A surface crowded with arginine poses a problem of charge and geometry: a binder must meet long, flexible cations while also accommodating the acidic and nonpolar groups between them. The target here, a type II restriction enzyme NaeI domain-containing protein from Actinomycetes, offers such a surface to a 66-residue minibinder. All structures and effects described are computed, not measured.

Target sequence: MDMQADPARDAVVLELRRLDPGAQSTGQVLRDTFDQLYDGVRTQRYRWDQLFKTEKTHFGTLIEINLQRQFKYADGRKLDYSISGHEVDAKYSQSVGGWMLPPEAVGELCMVITASDARSKFSLGVVRASENLLNGGSNRDAKRTLSAAGRSAIKWLQKDADLPPNTLLQMPAEDVTAVLAAGAGTSRVSELFRRTVGQVVGRAAVATAAAQLDVTRRVRGGQSGSRDPLASEGIVILGGAYDWQRDAARQLGLPVPRRTEYVAGYVSPPSAGGNGRVAHGPTGILLSAATAETRKGFSPAWYGERRGRA

Starting binder: DELYDKILYLIDQLDDEDTRESLKDLLFSGGFTEENYEELEREFKEDGEDTEEVKEIFRLLREYRR

Predicted starting complex, target first:
């Protein structure tokens, strides 16, 4: 049954894999869509249960929009997208099998998506909603769901893959409270990094803590940023937007941040008796990996000059 | 999305890495109001980052987000 030839489905699956190997960009789009819906800069929300019901009902539509924007899917004539010349409708649900298919989707290709911020997981698959893959009969609202056979027929690009993490949601609630109580913008960002040393911190978490859009300005060196005060405390902040900083995270044995992420690490100036891990700054100066107990303040000059050299 | 790509191209031509990343933070975020733009431009000016190129990027960001 699920072994029947479906060249259109296969073409769509192939194109999705070509555009997004391992569905890595899809995971980021889903992360960004959660963060967009939370609107953390204005609201300081970071949990699904903090959203109004009317906001939750828009999540599927935002996913459809953001996927189209990311991958440049053409408009379908009838359905959401045209992918490799085939009509595709996108469907989101919290769980596998929860997709509610309206009458116009019956017989059509569906891109089926799950995403759970609480579980930090997502799934992406393609299935043709053929009559024999749907639960029987009509329901009160004329919507249908996939049968057990239908769920088995899904061609998964990813199933239960890791969603890029929601930093604030993964923190103890008391730590988030302390971050939000730590005064203004940059003070909250400093507190966030003090409480997440060794963990990847997403850009949205920094923006939410700061209540400010310009994350880079809150993190960087100088009077407005967290790097200078944290350097005095033996805490380095490394961002994934810069190759040398990703290299430094690797050299210190920290998780390597993605482009939209940061990581803080305990460090000290070079000393005998460190754990042997050292990182080079852009000026050639070294920092040694440290523990919370052995960390020592270092000069912010380790990061190099704020502005590039002419 | 020609305007988006144009803004990104102009950001990438700037000399200062942190200015580029700040402007990318703004381009990638949503929900701009005129109050937001005024506050952001004030911070760029206070930090000496309000070059003619950056001012043009802010003008285009307003157009893109309108």
């Amino acid at each position: 049954m699920d072994m029947q030839a479906d060249p259109a489905r296969d073409a769509v699956v192939l194109e999705l894999r070509r555009l997004d190997p391992g569905a890595q960009s899809t995971g980021q789009v889903l992360r960004d869509t959660f963060d967009q819906l939370y609107d953390g800069v204005r609201t300081q929300r970071y949990r699904w249960d903090q959203l109004f019901k009317t906001e939750k009902t828009h999540f599927g539509t935002l996913i459809e929009i953001n996927l189209q924007r990311q991958f440049k899917y053409a408009d379908g004539r009838k359905l959401d997208y045209s992918i490799s010349g085939h009509e595709v409708d996108a469907k989101y649900s919290q769980s596998v099998g929860g997709w509610m298919l309206p009458p116009e989707a019956v017989g059509e290709l569906c891109m089926v998506i799950t995403a759970s911020d609480a579980r930090s997981k997502f799934s992406l698959g393609v299935v043709r909603a053929s009559e024999n893959l749907l639960n029987g009969g009509s329901n009160r609202d004329a919507k249908r769901t996939l049968s057990a056979a239908g769920r088995s027929a899904i061609k998964w690009l990813q199933k239960d893959a890791d969603l890029p993490p929601n930093t604030l949601l993964q923190m103890p609630a008391e730590d988030v409270t302390a971050v939000l109580a730590a005064g203004a913008g940059t003070s909250r960002v400093s507190e966030l990094f003090r409480r997440t040393v060794g963990q990847v911190v997403g850009r949205a978490a920094v923006a939410t803590a700061a209540a400010q859009l310009d994350v880079t300005r809150r993190v960087r060196g100088g009077q407005s940023g967290s790097r200078d005060p944290l350097a005095s405390e033996g805490i380095v902040i490394l961002g994934g937007a810069y190759d040398w900083q990703r290299d430094a995270a690797r050299q210190l044995g920290l998780p390597v941040p993605r482009r939209t992420e940061y990581v803080a690490g305990y460090v000290s100036p070079p000393s005998a008796g460190g754990n042997g891990r050292v990182a080079h700054g852009p000026t050639g100066i070294l920092l040694s990996a440290a523990t919370a107990e052995t960390r020592k303040g270092f000069s912010p000059a380790w990061y190099g000059e704020r502005r590039g050299r002419a | 999305d020609e305007l988006y790509d144009k803004i990104l191209y102009l950001i990438d031509q700037l000399d200062d890495e942190d200015t580029r990343e700040s402007l990318k933070d703004l381009l990638f975020s949503g929900g701009f109001t005129e109050e937001n733009y005024e506050e952001l431009e004030r911070e760029f000016k206070e930090d000496g980052e309000d070059t003619e190129e950056v001012k043009e990027i802010f003008r285009l960001l307003r157009e893109y987000r309108r």

Each variant is compared with the parent, the best design so far. Replaced residues belong to the binder and their partners to the target.

The first variant makes two replacements, E to S at position 17 and E to D at position 49. E17, in helix 2, lies against Y242, while E49, in a loop, forms salt bridges with R217, R220 and R306. The pair leaves predicted binding essentially unchanged. S17 hydrogen-bonds to Y242 and the R306 backbone, and D49 keeps its partners and adds R307. Hydrogen bonds lost by the binder's D18 and D25 may offset these gains.

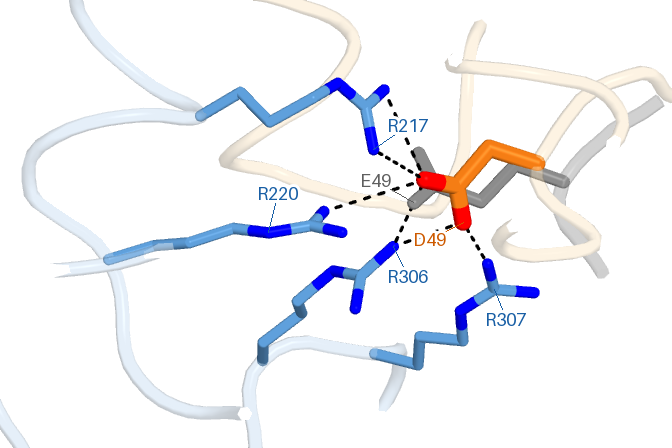
E to D at position 49 beside R217, R220, R306 and R307, with the old side chain gray, the new one orange and target residues blue. Dashes in these pictures mark polar contacts in a single prediction; the description keeps to bonds found in a majority of the models.

Next come S to T at position 29, N to D at position 36 and E to M at position 43. S29 grazes L213 and N36 rests on it; E43, in helix 3, lies along R217 and pairs with R218, close to the like-charged D214. Were the binder to take on all three, the predicted result would be a large loss of binding. No reliable placement emerges. Losing the R218 salt bridge may outweigh any relief from repulsion by D214.

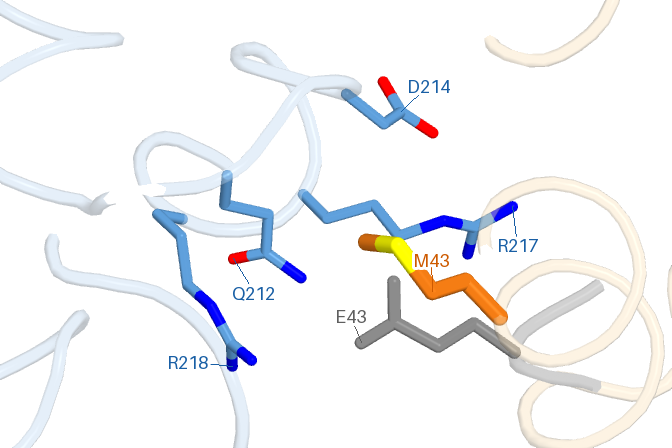
E to M at position 43, with Q212, D214, R217 and R218.

Another variant combines F to H at position 32, E to D at position 43 and E to D at position 49. The loop residue F32 touches L213, and the glutamates pair with arginines as before. Given these replacements, the binder will likely bind no differently. It shifts: H32 has no lasting partner, D43 meets S224 instead of R218, and D49 keeps R220 and R306. New hydrogen bonds from helix 2 may compensate.

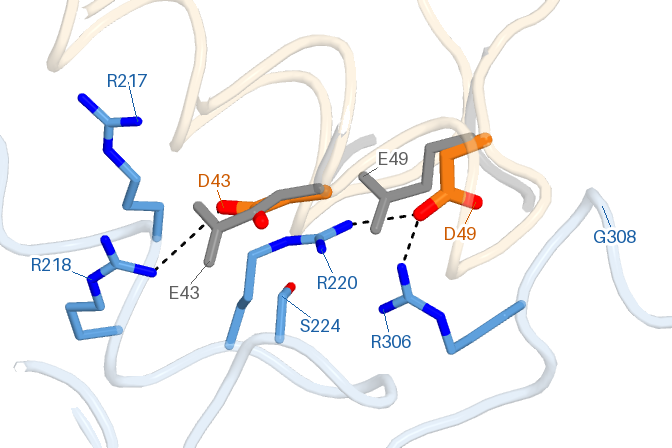
E to D at positions 49 and 43, with the old binder overlaid on the new pose, near R217, R218, R220 and R306.

K to W at position 24 removes a positive charge near R259, while D to N at position 47 removes one that is negative and pairs with R217 and R220. Together they leave computed binding about the same. In a shifted pose, W24 finds no steady partner, N47 lies on R217 and hydrogen-bonds to R218, and the binder's D18 takes up R220. The arginines seem able to exchange partners.

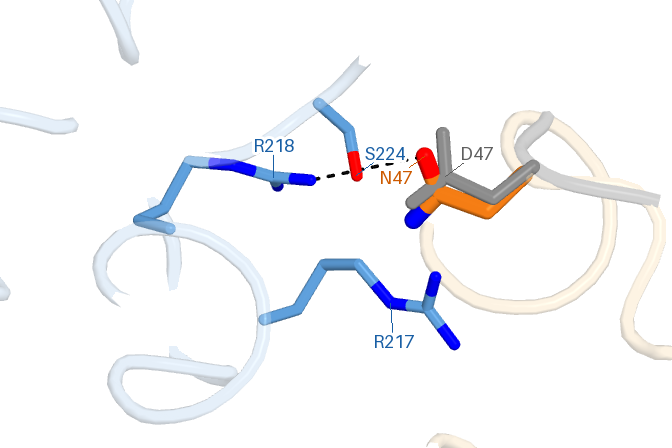
D to N at position 47, with the old binder overlaid on the new pose, near R217, R218 and S224.

K to E at position 24 is then paired with D to Q at position 25. K24 lies near R259; D25, close to D214, forms a salt bridge with R203 and hydrogen bonds with T216 and the V215 backbone. The expected result is a loss of binding, with the binder's placement uncertain. Since K24 has already proved replaceable, suspicion falls on the longer, neutral Q25, although E24 is not excluded.

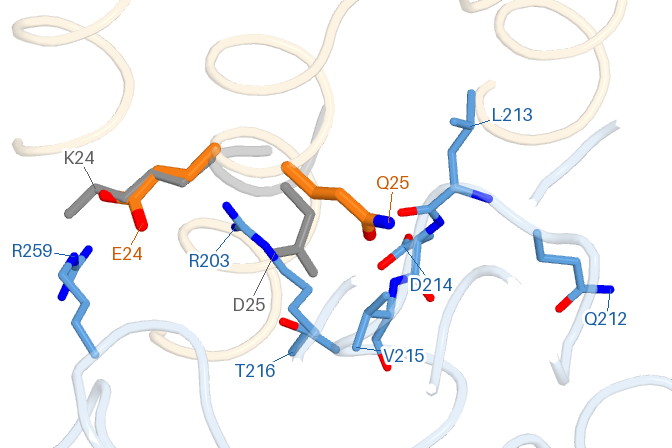
D to Q at position 25 and K to E at position 24, overlaid on the earlier pose, near R203, V215, T216 and R259.

The next replacements are D to H at position 16, L to F at position 40 and E to L at position 49. The loop residue D16 pairs with R306 and touches R307, L40 brushes L213 and D214, and E49 sits among arginines. So altered, the binder will likely bind far worse, and it cannot be placed reliably. Removing both acidic partners of R306 could be responsible, as could the bulk of F40.

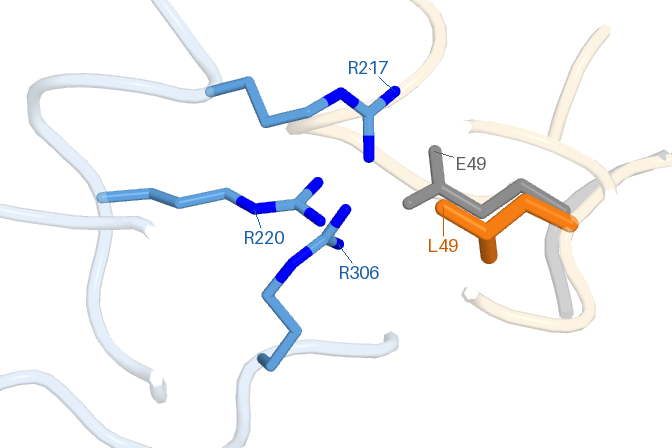
E to L at position 49, overlaid on the earlier pose, with R217, R220 and R306.

S to T at position 29 and N to D at position 36, both residues bordering L213, now appear alone. They strengthen predicted binding, and this variant becomes the parent. The binder shifts so that T29 packs against and hydrogen-bonds to R203, while D36 keeps L213 and gains a salt bridge with the target's R42. Engaging these arginines plausibly explains the gain. The earlier variant containing this pair differs only by M43, which implicates methionine in that loss.

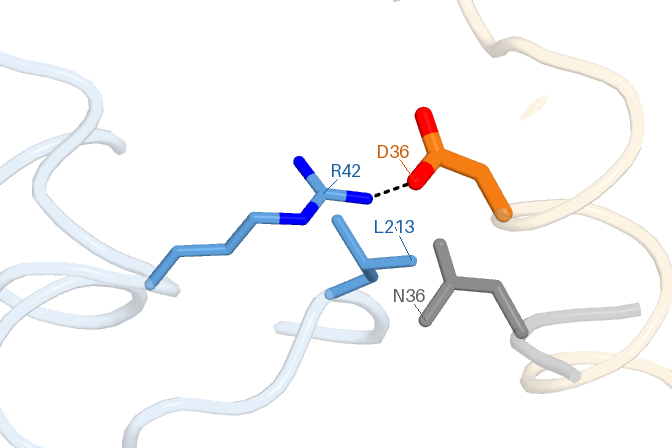
N to D at position 36, with the target's R42 and L213.

This parent receives D to S at position 18, E to R at position 21 and D to E at position 36. D18 touches R220, E21 touches Y242, both pair with R306, and D36 holds the target's R42. The predicted result is a large loss of binding, with no dependable pose. Putting a cation where an acid met R306 probably causes repulsion, though the other replacements may contribute.

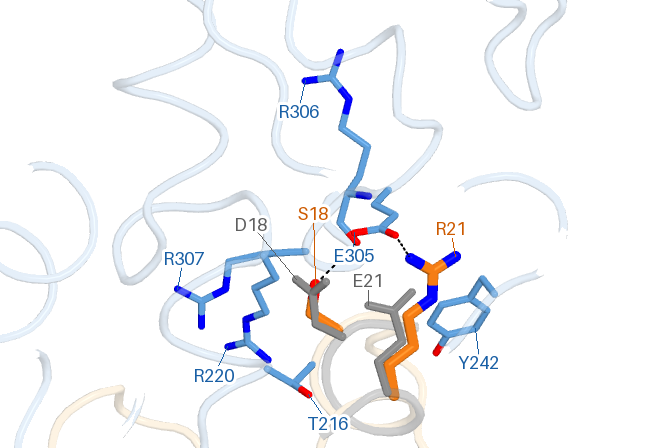
E to R at position 21 and D to S at position 18, near R220, Y242 and R306.

Next are S to D at position 22, L to Y at position 40 and T to S at position 51. S22 hydrogen-bonds to D214, L40 lies on L213 and D214, and T51 has no regular partner. With these, the binder will likely bind much worse. Its position is unresolved, but D22 would face another carboxylate, and Y40 may crowd the same spot.

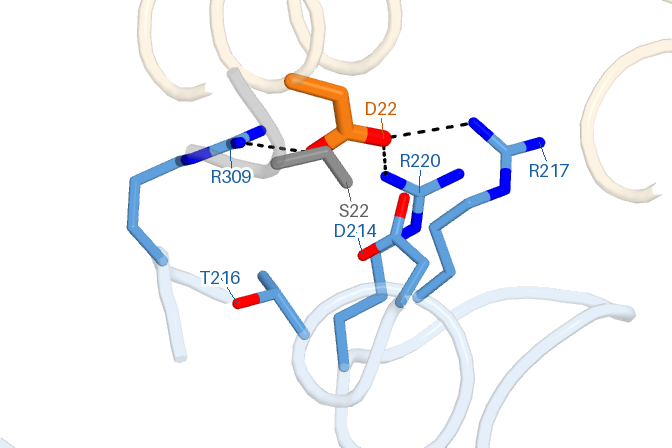
S to D at position 22, with D214, T216, R217, R220 and R309.

D to N at position 18 and E to M at position 43 remove salt bridges to R306 and R218, respectively. The pair weakens predicted binding. N18 stays against R220, whereas M43 leaves R217 and R218 for Q212. This agrees with the earlier evidence against methionine, although N18 cannot be separated from it here.

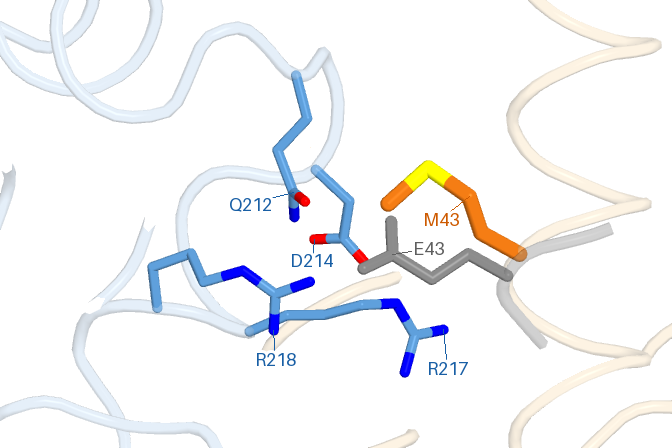
E to M at position 43, with Q212, D214, R217 and R218.

A further variant carries F to M at position 28, D to Y at position 36 and F to L at position 44. F28 rests on R259 and T260, D36 pairs with the target's R42, and F44 lies against R217. Were the binder to adopt them, a large loss of binding would be expected. No trustworthy complex is obtained; tyrosine cannot supply the salt bridge, and the smaller replacements for phenylalanine may loosen packing.

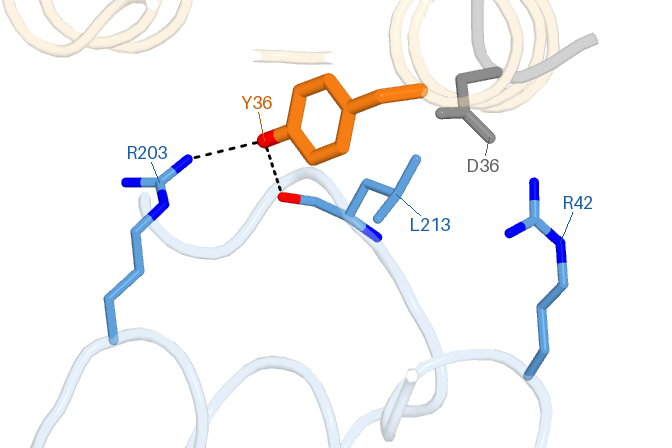
D to Y at position 36, with the target's R42, R203 and L213.

E to K at position 21 and D to G at position 36 remove the acids that meet the target's R306 and R42. The binder will likely bind far worse, and its placement is again uncertain. Lysine presumably repels R306 much as arginine would, while glycine offers no charge and may destabilize helix 3.

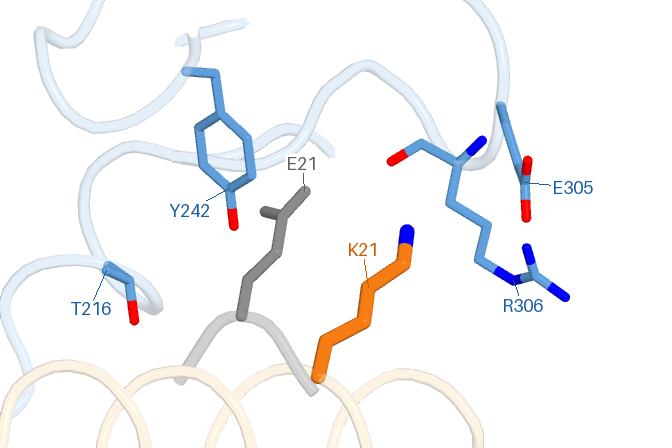
E to K at position 21, with T216, Y242, E305 and R306.

S to F at position 22 and L to F at position 40 both alter residues that touch D214. They greatly weaken predicted binding, leaving no credible pose. Phenylalanine cannot replace the serine's hydrogen bond, and the rings may not fit. Every variant with an aromatic residue at position 40 fares badly, though always alongside other changes.

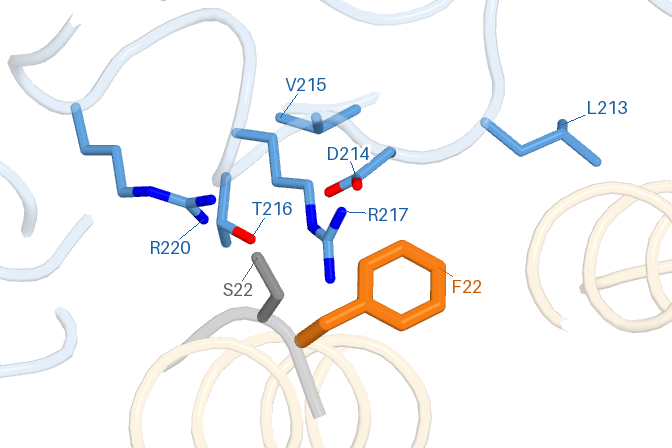
S to F at position 22, with L213, D214, T216 and R217.

Y to E at position 4 is combined with D to N at position 18 and L to I at position 26. Y4, in helix 1, has no stable target contact, D18 touches R220 and pairs with R306, and L26 just reaches R203. The predicted result is a large improvement in binding, and these replacements are kept. N18 hydrogen-bonds to R220 and the G221 backbone, while the binder's D16 and E17 gain salt bridges with R217 and R220. This reorganization may explain the gain, but N18 also occurs in a weaker variant and cannot take sole credit. Neither E4 nor I26 holds the target, so contacts leave their roles unexplained.

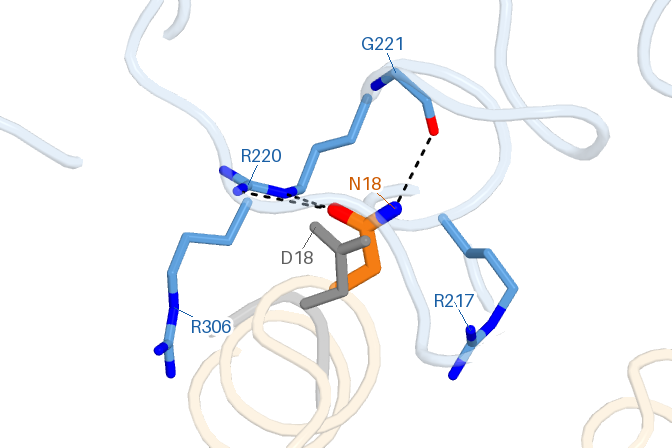
D to N at position 18, with R217, R220, G221 and R306.

This variant is the best overall, carrying E4, N18, I26, T29 and D36. It is predicted to bind far better than the starting design, with a confidently modelled interface.

Final binder: DELEDKILYLIDQLDDENTRESLKDILFTGGFTEEDYEELEREFKEDGEDTEEVKEIFRLLREYRR

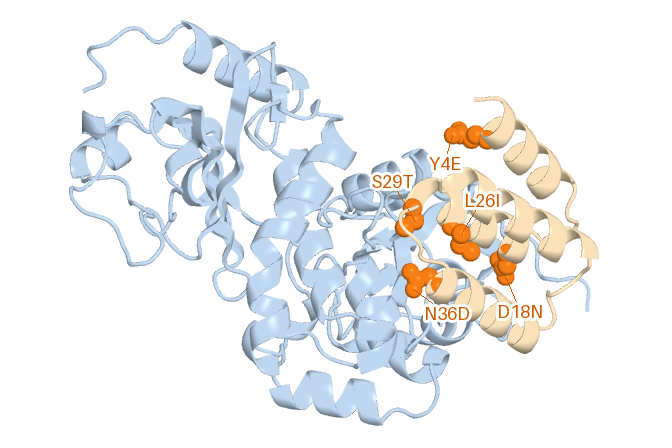
The final complex, with the target pale blue, the binder pale orange and side chains that differ from the start as orange spheres.

The predictions favor an acidic face on helices 2 and 3 and the adjoining loop. The binder's D16 and D47 meet R217, D47 also meets R218, E17 meets R220, D25 meets R203, and D36 meets the target's R42. Neutral polar residues suit the spaces between: N18 at R220 and G221, S22 at D214, and T29 against R203. L40 supplies compact packing on L213 and D214. Glutamate suits position 21, hydrogen-bonding to Y242, and position 43, hydrogen-bonding to the backbone of L213 and D214, although aspartate is tolerated at 43 in one variant.

The predictions disfavor methionine at position 43. Less certainly, because the replacements come in groups, they also disfavor cations at 21, acidic or bulky residues at 22, glutamine at 25, aromatic rings at 40, and giving up aspartate at 36 once it pairs with the target's R42.